Student: The target is a DUF1902 domain-containing protein from Ktedonobacteria: MAQQSSVTILHLRYNGRSEELPLAELGLNGQASDAEIKEALAQHLDIASERLASHVVVRTRQAIVVRPEALYG

The starting minibinder is: SALSQELVRRMARRNFRIGVRRAGPEEGLRAGIRYLLESDEADREIHSLGLSAAERTELIRRMIEVFERREPEYIAEALAAQ

Co-folded model of the target and the binder:
Amino acid sequence: MAQQSSVTILHLRYNGRSEELPLAELGLNGQASDAEIKEALAQHLDIASERLASHVVVRTRQAIVVRPEALYG
Amino acid sequence: SALSQELVRRMARRNFRIGVRRAGPEEGLRAGIRYLLESDEADREIHSLGLSAAERTELIRRMIEVFERREPEYIAEALAAQ
């Protein structure tokens, strides 16, 4: 199978809640950079972008996942 | 990497199966990812491995890659366990 990105949904974990967000609703496609993703998410959440500075962007062939480095302590 | 392929596969299989059983087989990969993000038990297990933050992120990435490669097998296993 070709190794082309087919990602259309982003999985976000933020502030103890999870969302599944179509990339198109964020104005993004599967080629968006980590920075572009975080900027779009900050606008979506209506927060300062530094609130996502420690979030990691995990990318696989079929998924983009944005989560804190640690969910629980 | 400190992460063995066997450890990654075992954790991926277990967590994917739980996610699929909860959300139903039609959601597949999304069910597994949702469970991985929401489950306190999965998070505690990952943190118990003594990994750095970067290694935990890599573990999660590799688990999702296993979900992607073995989705039909793991869905069948989840349904058979019912």
């Amino acid at each position: 199978m070709a190794q082309q990105s087919s990602v259309t949904i982003l999985h976000l974990r933020y502030n103890g809640r999870s969302e599944e967000l179509p990339l198109a609703e964020l104005g993004l496609n599967g080629q968006a950079s980590d920075a572009e993703i975080k900027e779009a998410l900050a606008q979506h959440l209506d927060i300062a972008s530094e609130r996502l500075a420690s979030h990691v962007v995990v990318r696989t062939r079929q998924a983009i996942v944005v989560r804190p480095e640690a969910l629980y302590g | 990497s400190a992460l063995s392929q066997e450890l990654v596969r075992r954790m991926a299989r277990r967590n994917f199966r739980i996610g699929v059983r909860r959300a139903g087989p039609e959601e597949g990969l999304r069910a597994g990812i949702r469970y991985l993000l929401e489950s306190d038990e999965a998070d505690r297990e990952i943190h118990s491995l003594g990994l750095s933050a970067a290694e935990r992120t890599e573990l999660i990435r590799r688990m999702i890659e296993v979900f992607e490669r073995r989705e039909p097998e793991y869905i069948a296993e989840a349904l058979a366990a019912q």

Tutor: Every structure and outcome here is computed, and none is measured.

Student: Does Phe67→Met make this a better binder?

Tutor: No, it is predicted to be far worse. The binder's Phe67, on helix 4, has no steady contact with the target, yet with methionine the binder cannot be placed reliably. The ring may support the binder's own fold.

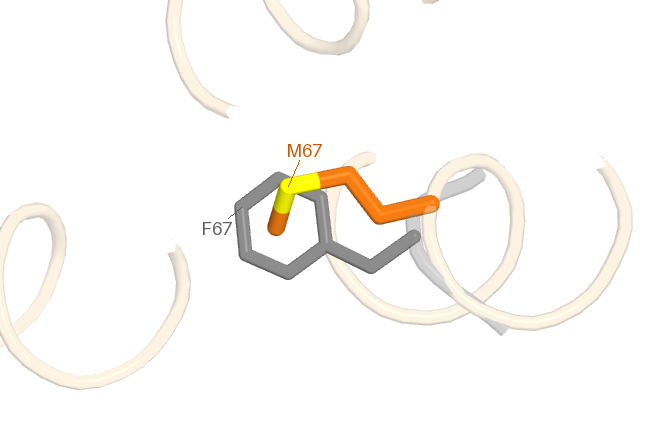
Phe67→Met, with no target residue near enough to draw; close-ups show old side chains gray, new ones orange and target residues blue. These views use one predicted model apiece and draw its polar contacts as dashes; the text goes by what most predictions agree on, which may be fewer bonds.

Student: Could you say whether Arg34→His is favourable for binding?

Tutor: Unfavourable, by prediction. Arg34, on helix 2, forms a salt bridge with the target's Glu20, which the shorter, mostly neutral histidine only grazes. Binder Arg30 also loses its packing on target His11, and binder Asp43 on target Tyr72.

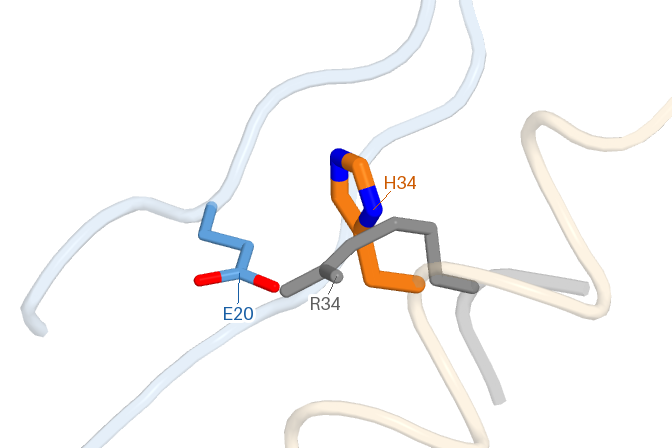
Arg34→His beside the target's Glu20.

Student: Judge the Arg30→Phe variant: does binding drop?

Tutor: Yes, predicted binding drops steeply. Arg30, also on helix 2, lies against the target's His11 and pairs with its Glu20. Phenylalanine offers bulk without charge, which may be why no dependable binding arrangement emerges.

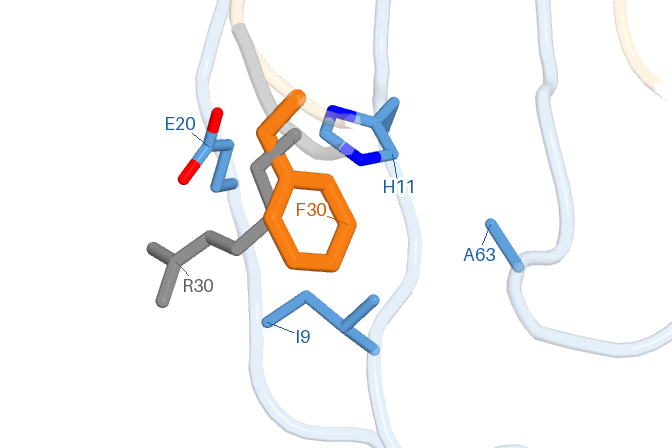
Arg30→Phe with the target's Ile9, His11, Glu20 and Ala63.

Student: Would you expect Leu29→Phe to loosen the binder's hold?

Tutor: No, the modelled hold is about the same. Either side chain at this helix 2 position rests on the target's Gln62, so there seems to be room for a ring. Binder His47 gains contact with target Ala70, while binder Asp43 loses its packing on target Tyr72. The starting design remains the incumbent.

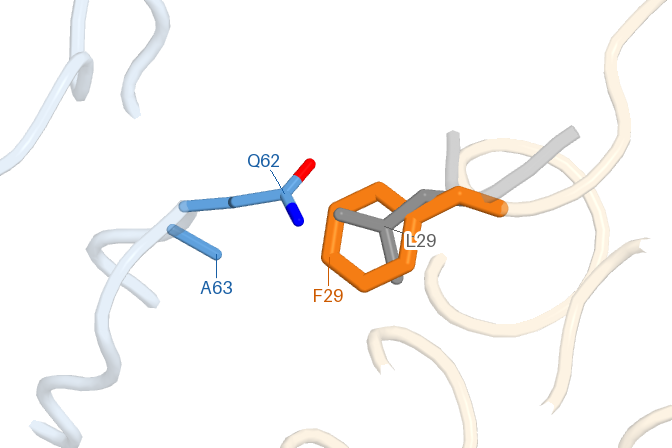
Leu29→Phe with the target's Gln62 and Ala63.

Student: Does Arg34→Met represent an improvement?

Tutor: No, a large predicted regression, with no trustworthy placement on the target. Methionine is long and flexible but cannot replace the salt bridge to target Glu20. Taken with the histidine result, this suggests that the position needs positive charge.

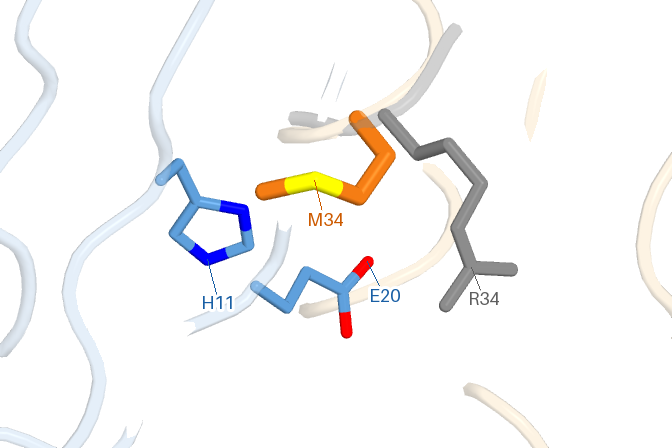
Arg34→Met laid onto the earlier design's pose, with the target's His11 and Glu20.

Student: Does Ile60→Lys make a better binder?

Tutor: No, a much worse one in the predictions. Ile60, on helix 4, packs against the target's Arg67. Lysine would bring a positive charge beside that arginine, and repulsion could explain why the complex becomes uncertain.

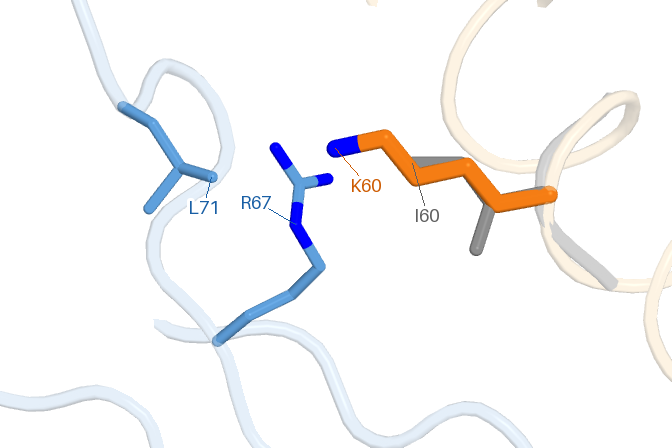
Ile60→Lys laid onto the earlier design's pose, with the target's Arg67 and Leu71.

Student: Is Ile64→Asp a favourable mutation?

Tutor: No, it is computed to be strongly unfavourable. Ile64, a turn further along helix 4, sits against Thr60 on a target strand. With aspartate, no convincing fit appears, plausibly because burying a carboxylate in place of a hydrophobic side chain is costly.

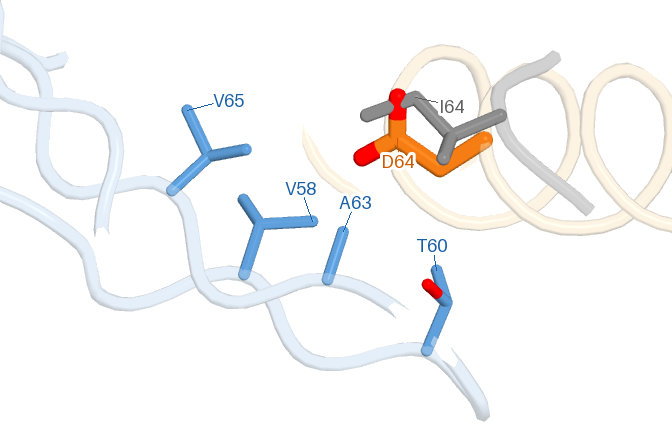
Ile64→Asp laid onto the earlier design's pose, with the target's Val58, Thr60, Ala63 and Val65.

Student: Judge Ile60→Leu: does binding drop?

Tutor: No, predicted binding climbs sharply, and this variant becomes the incumbent. Leucine packs against target Arg67, as isoleucine does. Elsewhere, binder Arg30 gains packing on target Glu20, and binder Asp40 loses a hydrogen bond to target Tyr72. These changes hardly explain so large a gain; leucine may fit better, and it generally suits helices better than a β-branched residue.

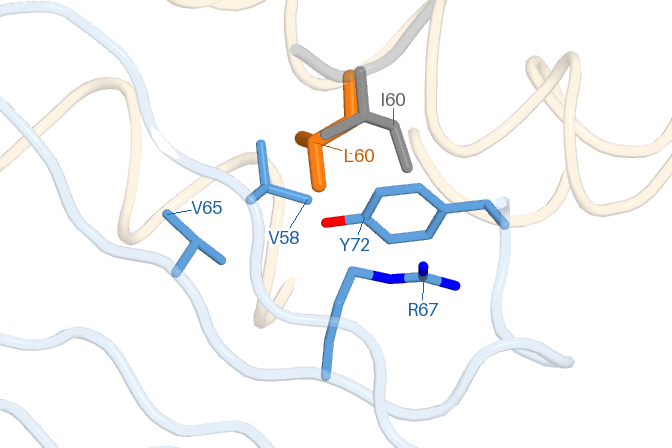
Ile60→Leu with the target's Val58, Val65, Arg67 and Tyr72.

Student: With Leu60 carried forward, would you expect Phe67→Met to loosen the hold?

Tutor: Yes, the modelled hold loosens greatly. Neither residue steadily touches the target, but the binder shifts. Its Ile33 and Leu37 find new contacts on the target's strands, while its Leu29 leaves target Gln62 and its Arg30 loses the salt bridge to target Glu20. Again, the ring seems to act indirectly, perhaps by keeping the helices aligned.

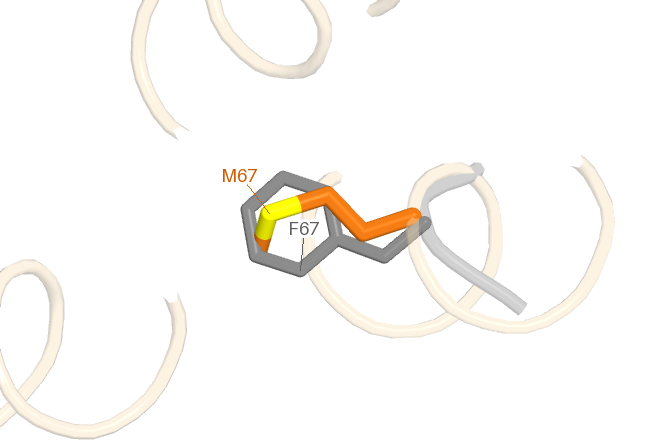
Phe67→Met with the old binder laid onto the new pose and no target residue near enough to draw.

Student: Is Ala53→Ser an improvement?

Tutor: No, a predicted regression. Ala53, on helix 4, touches the target's Glu69; serine keeps that contact and adds a hydrogen bond to its backbone. Binder Glu68 also gains one to the backbone of target Arg61. However, target Glu20 loses its packing with binder Arg30 and now has binder Glu27, a like charge, nearby. Those costs may outweigh the new bonds.

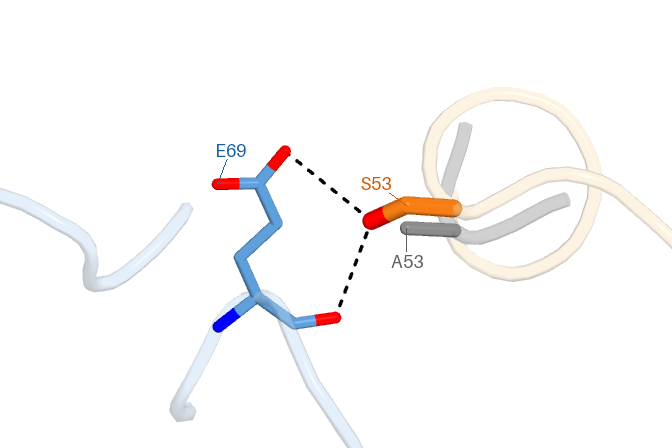
Ala53→Ser beside the target's Glu69.

Student: Does Thr57→Leu make the binder better?

Tutor: No, it is predicted to be worse. Thr57, on helix 4, only brushes the target's Val56, Val58 and Arg67. Leucine settles against that Val56, but binder Leu60 comes off target Arg67, and binder Arg30 loses packing on target Glu20. The extra bulk may disturb the surrounding fit.

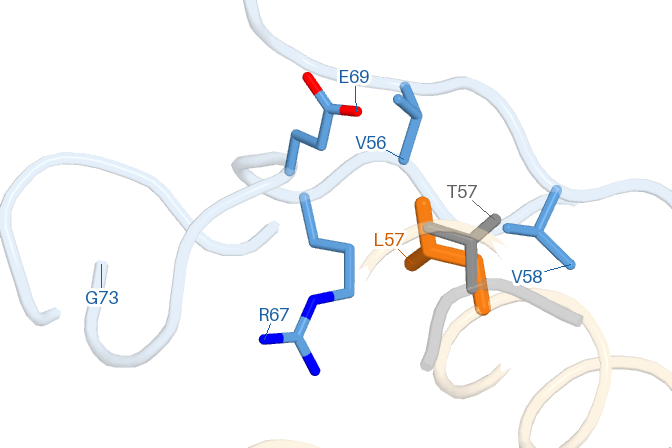
Thr57→Leu with the target's Val56, Val58, Arg67, Glu69 and Gly73.

Student: Could you say whether Thr57→Ser is favourable?

Tutor: It is predicted to be highly unfavourable. Serine keeps the hydroxyl and gives up only a methyl group, yet the binder's position becomes unreliable. Threonine's light contacts do not readily explain that. Since both a larger and a smaller residue fare worse, its particular shape probably matters.

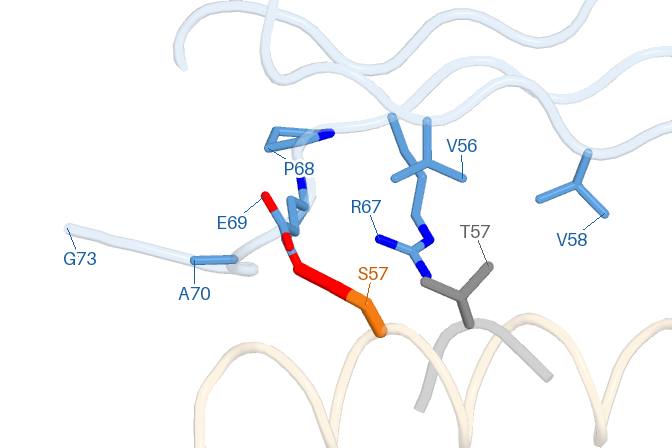
Thr57→Ser with target residues including Val56, Val58, Arg67 and Glu69.

Student: Judge Leu36→Ala: does binding drop in this round?

Tutor: Yes, computed binding drops. Leu36, on helix 2, makes a backbone hydrogen bond to the target's Tyr72, whereas alanine keeps no lasting contact. Alanine has the same backbone atoms, so the leucine side chain may help hold them in position.

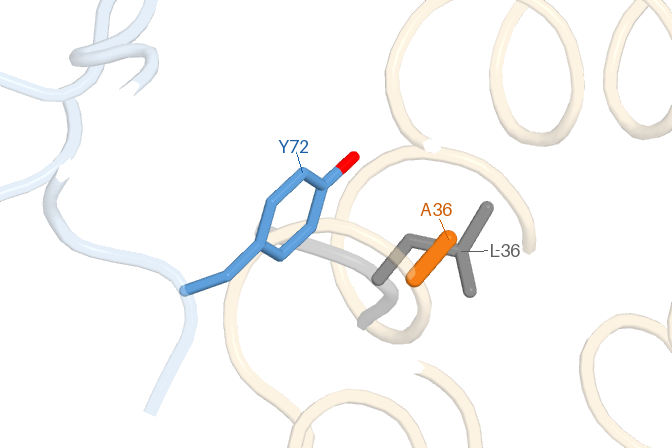
Leu36→Ala beside the target's Tyr72.

Student: Would you expect Arg61→Glu to loosen the hold?

Tutor: Yes, it is expected to loosen considerably. At this helix 4 position, both side chains lie against target Val58. With glutamate, though, the binder shifts, losing packing between its Arg30 and target Glu20, and between its Glu68 and the target's own Arg61. Reversing the charge near the binder's Glu65 may unsettle the helix.

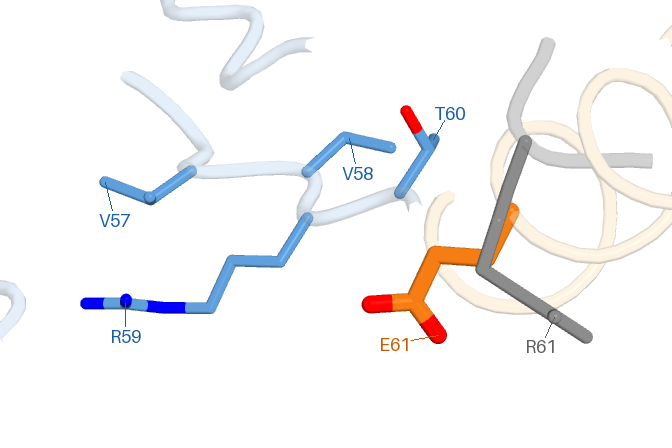
Arg61→Glu with the target's Val57, Val58, Arg59 and Thr60.

Student: Does Glu38→Tyr represent an improvement?

Tutor: No, a large regression in predicted binding. Glu38, on helix 2, touches target Ser18 and sits near the like charge of target Glu20. Tyrosine removes that charge and keeps the Ser18 contact. Binder Glu68 gains a hydrogen bond to the backbone of target Arg61, while binder Arg30 loses packing on Glu20. The contacts leave the size of the drop unexplained.

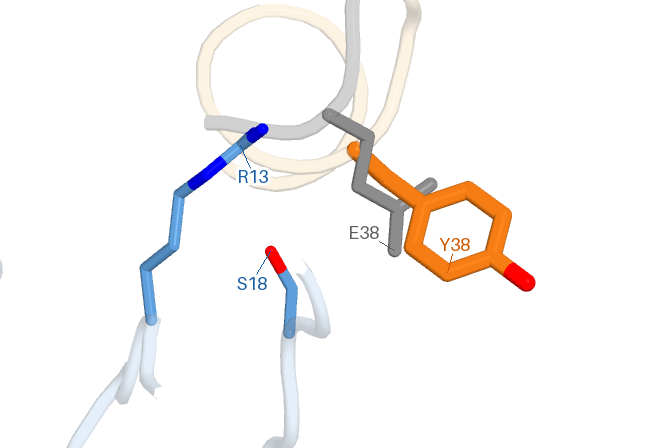
Glu38→Tyr with the target's Arg13 and Ser18.

Student: Does Ala42→Val make a better binder?

Tutor: Yes, by prediction it does, and Val42 joins Leu60 in the incumbent. Ala42, on helix 3, has no steady target contact, and valine just reaches target Tyr72. Binder Arg56 gains a hydrogen bond to the backbone of target Glu69, although binder Leu37 loses packing on target Arg67. The added bulk may help seat the binder against the loop carrying Glu69 and Tyr72.

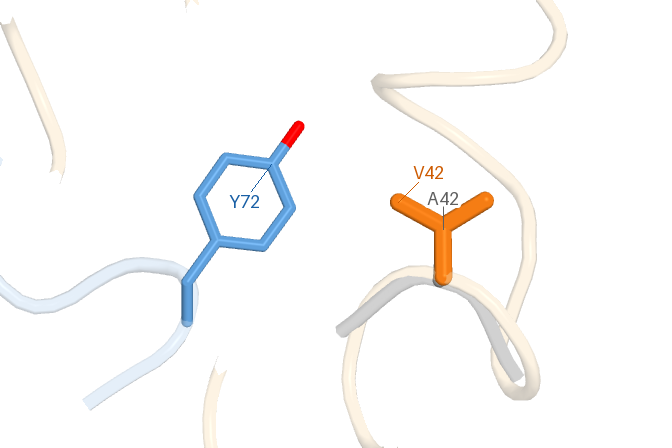
Ala42→Val beside the target's Tyr72.

Student: Is Arg56→Phe a favourable mutation?

Tutor: No, it is modelled as very unfavourable. Arg56, on helix 4, hydrogen-bonds to the backbone of the target's Glu69 and Leu71 and lies against its Tyr72 and Gly73. Phenylalanine instead packs against the target's Val56, Arg67 and Glu69, but its ring cannot donate those bonds. Contacts change elsewhere too, including a new salt bridge from binder Asp43 to target Arg13, but the gains apparently cannot replace arginine's grip on the loop.

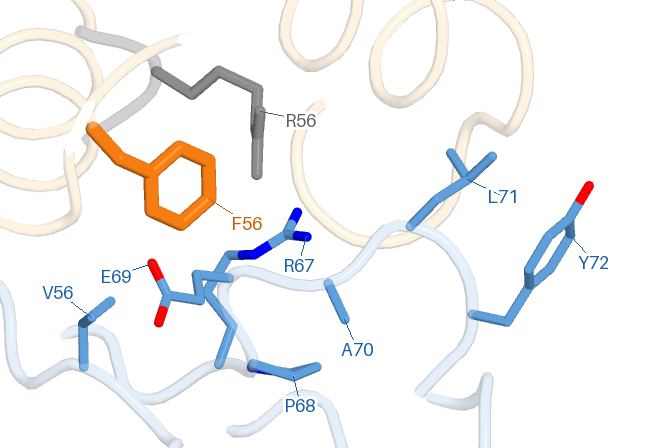
Arg56→Phe with target residues including Val56, Arg67, Glu69, Leu71 and Tyr72.

Student: Which design is best overall?

Tutor: The one carrying Ala42→Val/Ile60→Leu, which has a confidently modelled interface and is predicted to bind far better than the start: SALSQELVRRMARRNFRIGVRRAGPEEGLRAGIRYLLESDEVDREIHSLGLSAAERTELLRRMIEVFERREPEYIAEALAAQ

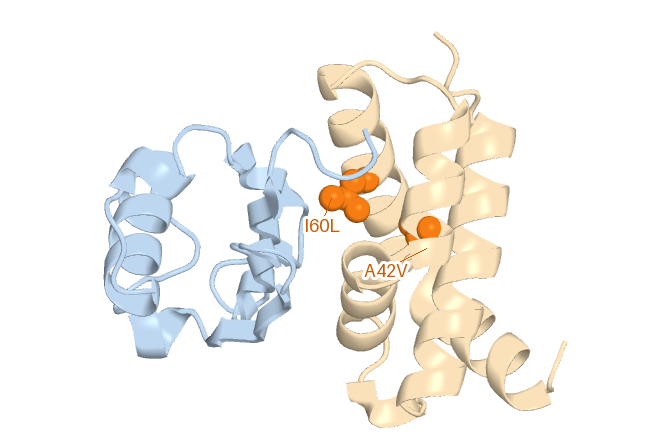
The final complex, with the target pale blue, the binder pale orange, and the binder's Val42 and Leu60 side chains as orange spheres.

Student: What does this target want from a binder?

Tutor: On helix 2, the predictions favour arginines at 30 and 34, both paired with target Glu20, with hydrophobic Ile33 and Leu37 covering target His11. On helix 4, they favour leucine at 60 against target Arg67 and isoleucine at 64 against target Thr60. Threonine is preferred at 57, where it hydrogen-bonds to target Arg67 in the final design. Around the target's terminal loop, they favour binder Arg56 bonding to the backbone, with Leu36 and Val42 near target Tyr72.

The predictions argue against removing those arginines' charges, putting charge at binder positions 60 or 64, or reversing it at 61. Position 29 tolerates an aromatic ring, but those tried at 30, 38 and 56 fare badly. They also favour keeping the binder's Ala53 and Phe67: an extra hydrogen bond need not help, and a residue with no steady target contact can still matter greatly.